Student: The target is thiosulfate sulfurtransferase from Actinomycetes.

Target sequence: MARSDVLVSADWAESNLSNPEAANIVFVEVDEDTSAYDDGHIPGAIKLDWRTDLQDPVKRDFVDAQQFSKLLSDRGISNDDTVVLYGGNNNWFAAYAYWYFKLYGHEKVKLLDGGRKKWELDGRPLSTDTVTRPATSYSAARRTMPSVHSVTR

Starting binder: DFEVDFKGAKNIDELREAVMKQMDKAFKRYDELYEKNGGDDDDPLFRLLLDLDAILDAYLEQKEKIENQ

This is the structural model for those sequences.
Amino acid sequence: MARSDVLVSADWAESNLSNPEAANIVFVEVDEDTSAYDDGHIPGAIKLDWRTDLQDPVKRDFVDAQQFSKLLSDRGISNDDTVVLYGGNNNWFAAYAYWYFKLYGHEKVKLLDGGRKKWELDGRPLSTDTVTRPATSYSAARRTMPSVHSVTR
Amino acid sequence: DFEVDFKGAKNIDELREAVMKQMDKAFKRYDELYEKNGGDDDDPLFRLLLDLDAILDAYLEQKEKIENQ
């Protein structure tokens, strides 16, 4: 895994704010307390709540593929989108979300170097708008391990 | 090197518990490296992502083994 596969700079992210739709880029803020999103987020970013969106409180278990598909569909993420994750606590919650994207086969997932803190300290653009994206038909896939006896479909 | 092995997990519940423990370990290492790294030669975040990928690969390998038994 190369660094450029999974990390993007704040300069790169800012340069993509003016035309993210053309590049299929979705910024996603992941926090434990999403009141931070309401106080200021990267323009166009949607939010994920680490506790309520990425935890199954009934099963005390990972959210399953169907739950993940519904979550991303409702948030307007498509299977071919490049997802740029960022958040508070030094990207702690964003890195947790990264694992879910990889678990369910979303390979075009990256983290913003420096997270929300660097973005704010640099004085980069922030929005307080509530972002709503049209629902999509996201299909989460379970990654399959490569096998010596590969069974391909 | 971050070594991950879940071959001791005999069922899905044990495997999920083992994964959660290993993720806690990876994030604790991240927090420690981040605090230590005040002018660093390492990238704590990239190292965390490498650890998370290793956990994922080990999880999927053992999960497939359990589901095929």

All structures and binding effects discussed here are predicted, not measured. What does Y34R/L52I do to the binder?

Tutor: Computed binding stays about the same, so the starting design remains the parent. In helix 1, Arg34 hydrogen-bonds to target Asn89, whereas tyrosine bonds to Asn90. In helix 2, Ile52 keeps target Ala95 and Trp99 and adds Tyr98, but loses a backbone hydrogen bond to Trp99.

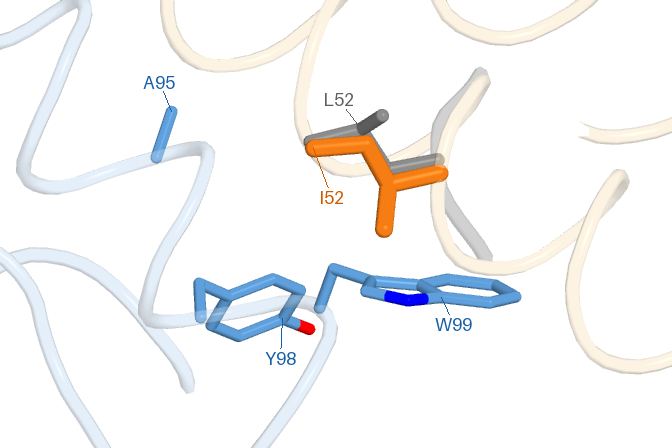
L52I beside target Ala95, Tyr98 and Trp99, with the old side chain gray, the new one orange and the target's residues blue. Each close-up shows one of several predicted models, with close polar atoms joined by dashes; the text follows the consensus of the predictions, so the two can differ.

Student: What about L60R, in helix 2?

Tutor: Predicted affinity holds level, and the parent stays. Leucine rests against target Arg143, while arginine hydrogen-bonds to the backbone of target Lys102 and Leu103, apparently an even trade.

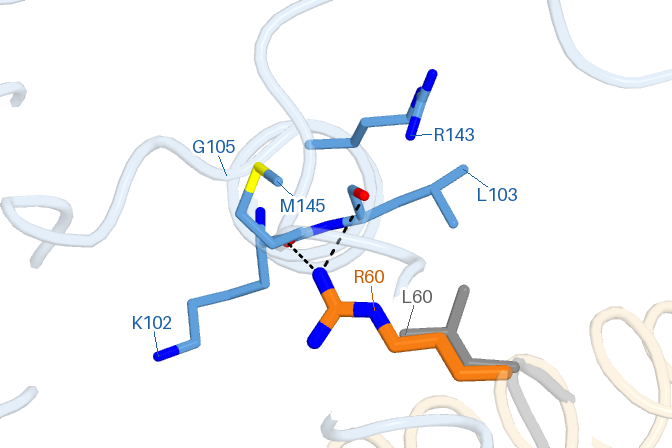
L60R with target Lys102, Leu103 and Arg143.

Student: And R16F, in helix 1?

Tutor: It is predicted to bind far worse and is dropped. Arg16 forms a salt bridge with target Asp61 and lies against Phe62. Phenylalanine meets target Trp99 instead, in a different binding pose, so a hydrophobic group here may favor another arrangement.

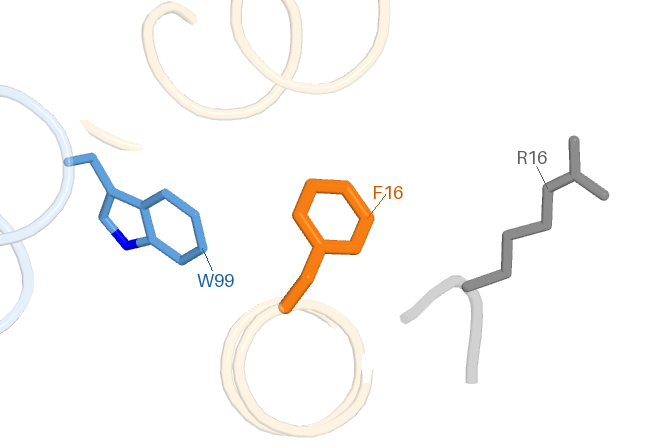
R16F with target Trp99, the old binder overlaid on the new pose.

Student: How does L56A, in helix 2, fare?

Tutor: Computed binding goes up, making this variant the parent. Leucine touches target Trp99, Lys102 and Leu103; alanine keeps only Leu103. The smaller side chain may let the helix settle better, since binder Leu52 now reaches target Tyr98, and binder Asp57 pairs with target Arg143 and touches Met145.

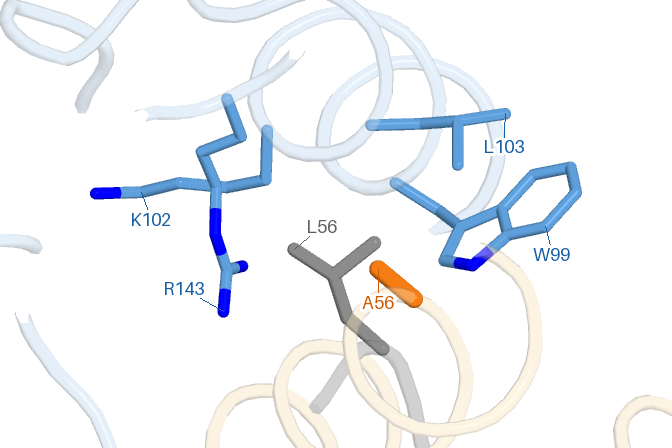
L56A among target Trp99, Lys102, Leu103 and Arg143.

Student: What happens with L48I/D53M, on the same helix?

Tutor: Predicted affinity falls, so neither is kept. Ile48 largely withdraws from target Ala95. Met53 touches target Met1 and Lys102 but lacks aspartate's hydrogen bond to Tyr98. Either loss could be responsible.

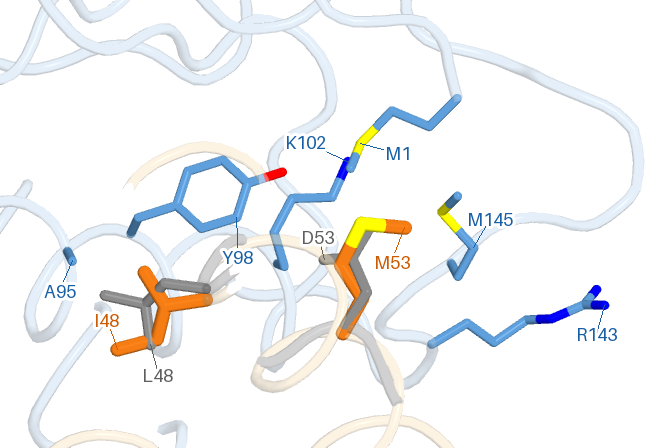
L48I/D53M with target Met1, Ala95, Tyr98 and Lys102.

Student: And D42S/L60N, also in helix 2?

Tutor: This variant is superior by the score and becomes the parent. Ser42 removes a negative charge beside target Asp113, plausibly easing repulsion, and hydrogen-bonds to Arg3. Asn60 exchanges leucine's contacts with target Leu103 and Arg143 for a hydrogen bond to the Leu103 backbone. Their contributions cannot be separated.

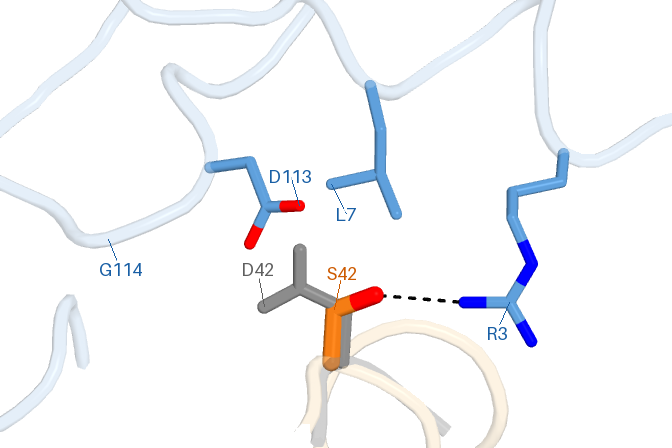
D42S near target Arg3 and Asp113.

Student: What comes of Y34I/I55V?

Tutor: Predicted affinity rises, and both join the parent. Ile34 still touches target Asn90 without tyrosine's hydrogen bond, and binder Asp41 now bonds to Asn90, perhaps given room by the smaller residue. Position 55, in helix 2, only grazes target Trp99 either way, though it could still contribute.

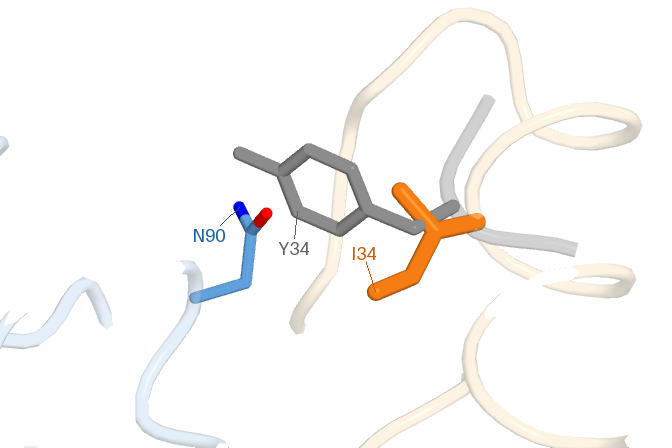
Y34I beside target Asn90.

Student: Does R29Q, in helix 1, change anything?

Tutor: The score is essentially unchanged, so the parent stands. Arginine only brushes target Thr152 and glutamine has no lasting partner, suggesting little is at stake.

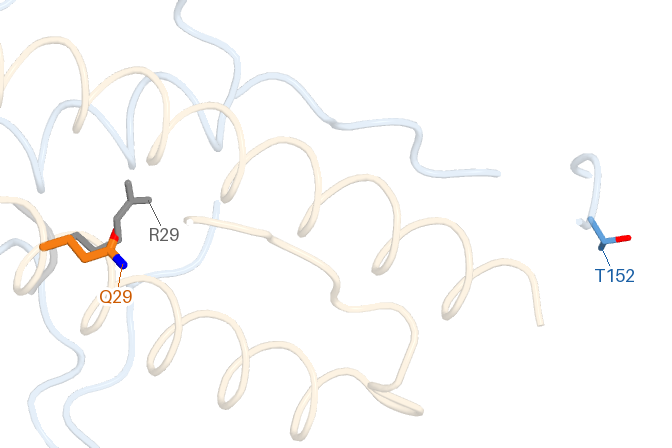
R29Q with target Thr152.

Student: How about I34L/L52K?

Tutor: Computed binding goes down sharply, and the pair is discarded. Leu34 still touches target Asn90. Lys52 keeps target Tyr98 and Trp99 but loses Ala95, and binder Glu67 loses its salt bridge to target Arg142. A charge in that hydrophobic patch is the likelier cause, although it is not isolated.

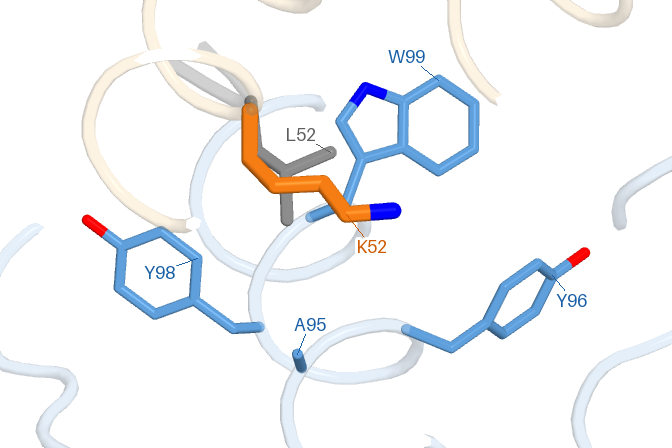
L52K among target Ala95, Tyr96, Tyr98 and Trp99.

Student: What does D1E/V19T do?

Tutor: It ties with the parent, which stays. Glu1, in the N-terminal loop, loses the backbone hydrogen bond to target Thr152. In helix 1, Thr19 resembles valine in shape and keeps target Phe62 and Trp99.

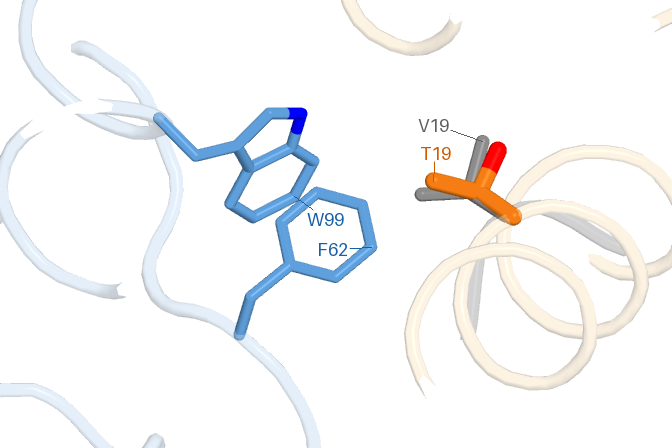
V19T beside target Phe62 and Trp99.

Student: And D1W/V19I?

Tutor: That variant is inferior by the score and is set aside. Trp1 also loses target Thr152, a loss tolerated with glutamate, while Ile19 retains target Phe62 and Trp99. Added bulk at either position might matter, but the contacts do not settle it.

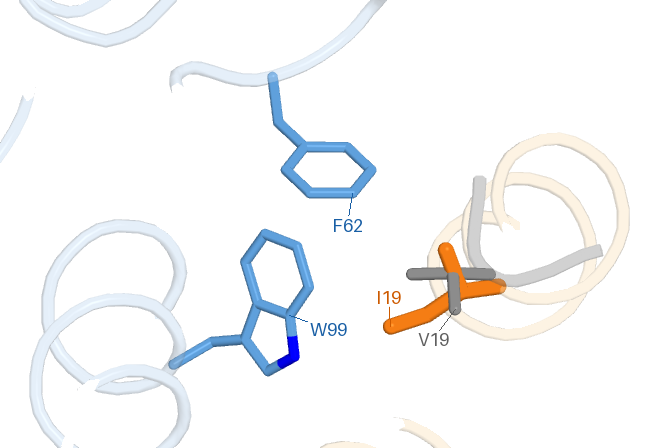
V19I beside target Phe62 and Trp99.

Student: What about R16S/Y30F, both in helix 1?

Tutor: Predicted affinity is about level, and neither is adopted. Ser16 gives up the salt bridge to target Asp61 and most contact with Phe62, so these appear dispensable here. Phe30 loses the hydrogen bond to the backbone of target Asn90 but lies against Asn90 and Trp92.

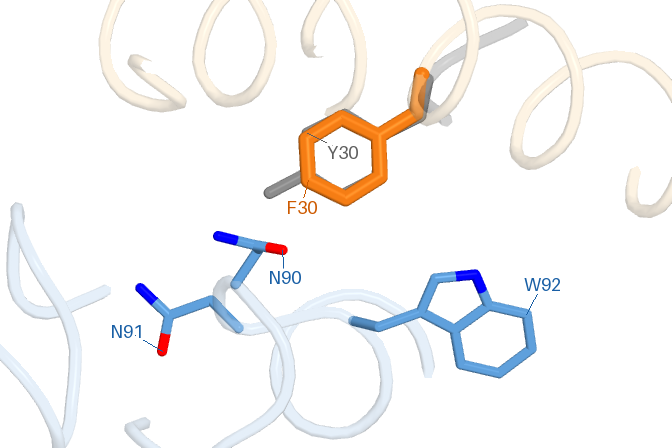
Y30F with target Asn90, Asn91 and Trp92.

Student: How does M20H, on that helix, compare?

Tutor: Computed binding hardly moves, leaving the parent in place. Methionine's contact with target Phe62 gives way to a histidine hydrogen bond to Asp61, which may compensate.

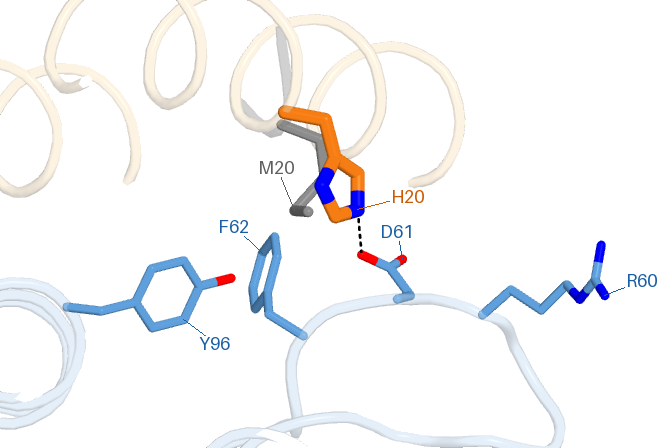
M20H near target Asp61 and Phe62.

Student: And F27I, farther along?

Tutor: It is predicted to bind worse, so Phe27 stays. The ring spans target Trp92, Ala95 and Tyr96, whereas isoleucine reaches only Trp92, probably covering too little of this aromatic surface.

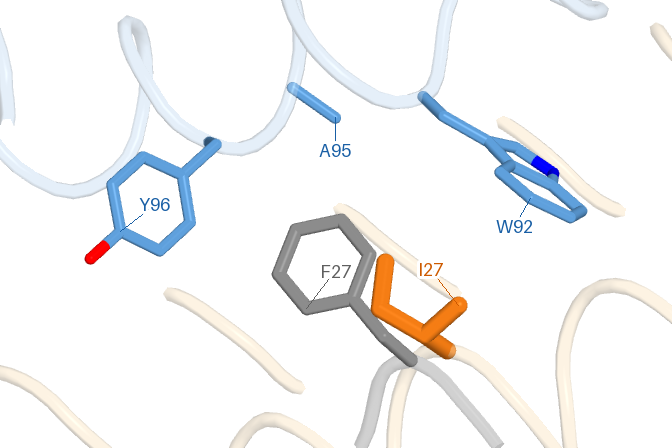
F27I with target Trp92, Ala95 and Tyr96.

Student: What happens with V19T/D24A?

Tutor: It matches the parent by the score and is not carried forward. Thr19 again preserves the contacts with target Phe62 and Trp99. Position 24, in helix 1, has no persistent target partner before or after.

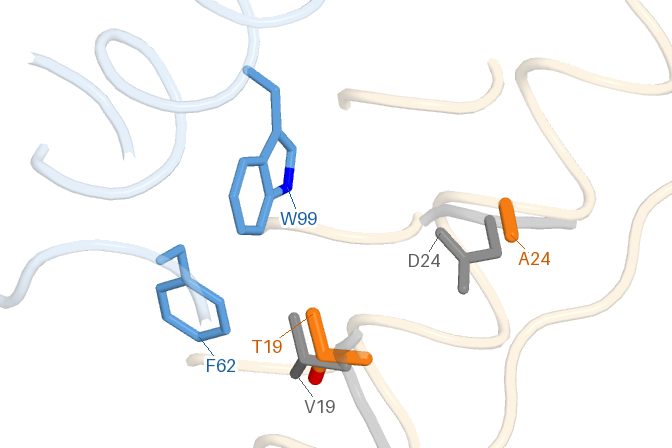
V19T/D24A with target Phe62 and Trp99.

Student: And Y30F/L50V?

Tutor: Computed binding is similar, so the parent remains. Phe30 again touches target Asn90 and Trp92 without the hydrogen bond, suggesting the hydroxyl is optional. In helix 2, Val50 meets target Met1 as leucine does.

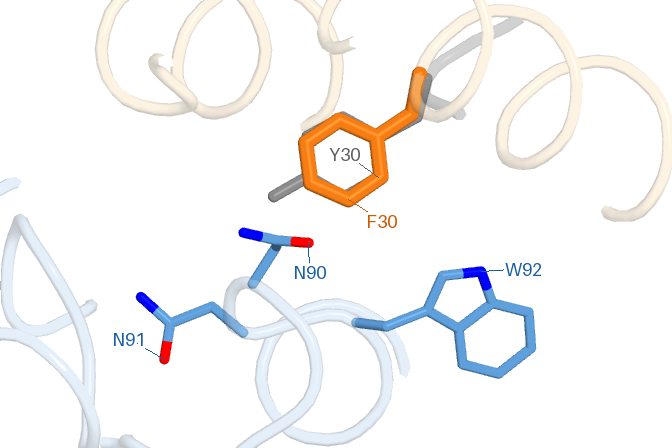
Y30F beside target Asn90, Asn91 and Trp92.

Student: What does E3D/V55M give?

Tutor: Predicted affinity falls, and the pair is dropped. In the loop, Asp3 loses glutamate's faint contact with target Ser150 and Val151, while Met55, like valine, skims target Trp99. That explains little, though elsewhere binder Asp41 loses its hydrogen bond to target Asn90, as does binder Arg16 to target Phe62.

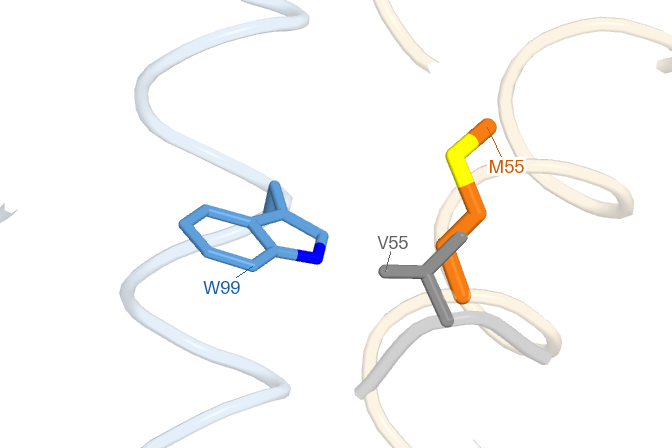
V55M near target Trp99.

Student: How about R16L/E61D?

Tutor: Computed binding goes down steeply, so neither is kept. The pose shifts, with Leu16 touching target Trp92 instead of Asp61 and Phe62. In helix 2, binder Asp61 loses glutamate's marginal contacts with target Pro146, Ser147 and His149. The resemblance to R16F points toward position 16 without proving it.

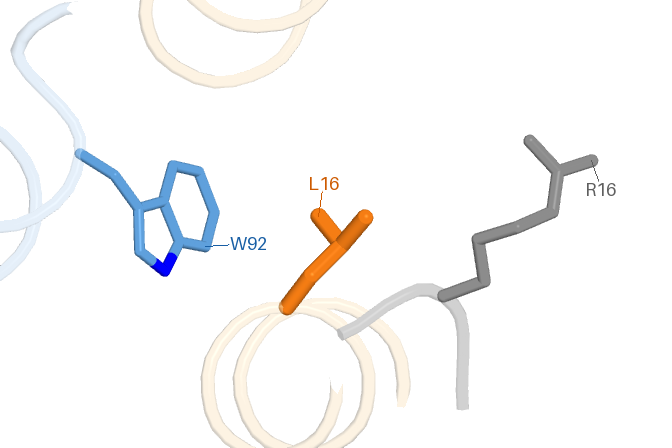
R16L with target Trp92, the old binder overlaid on the new pose.

Student: Which design is best overall?

Tutor: The parent carrying Y34I/D42S/I55V/L56A/L60N, which has a confidently modelled interface and is predicted to bind far better than the start.

Its sequence: DFEVDFKGAKNIDELREAVMKQMDKAFKRYDELIEKNGGDDSDPLFRLLLDLDAVADAYNEQKEKIENQ

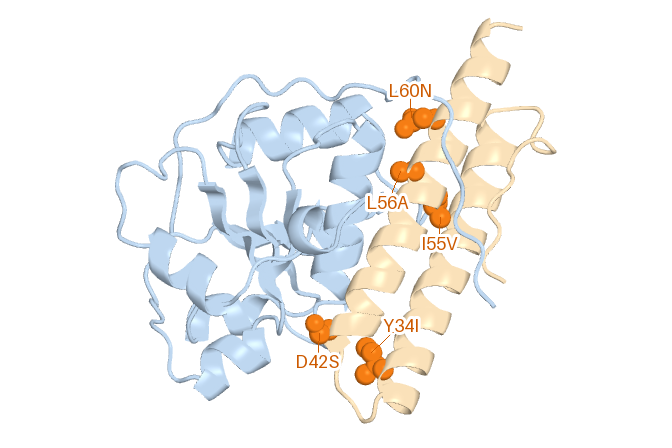
The final complex, with the target pale blue, the binder pale orange and side chains that differ from the start as orange spheres.

Student: So what does this target want from a binder?

Tutor: The predictions favor a hydrophobic center. Binder Val19, Met23, Phe27 and Leu52 cover target Phe62, Trp92, Ala95, Tyr96 and Trp99, with an aromatic ring preferred at 27. Binder Leu45, Phe46 and Leu49 extend that surface toward target Val6, Leu7 and Leu111, though no variant tests them.

Around this center, they favor a small residue at 56 and, as pairs, Ser42 with Asn60 and Ile34 with Val55. Binder Asp53 hydrogen-bonds to target Tyr98, while acidic residues at 43, 57 and 67 meet target Arg3, Arg143 and Arg142, respectively.

They disfavor a large hydrophobic residue at binder position 16 and isoleucine at 27. Judging from paired substitutions, it also seems wise to avoid a positive charge at 52 and a negative charge at 42, beside target Asp113.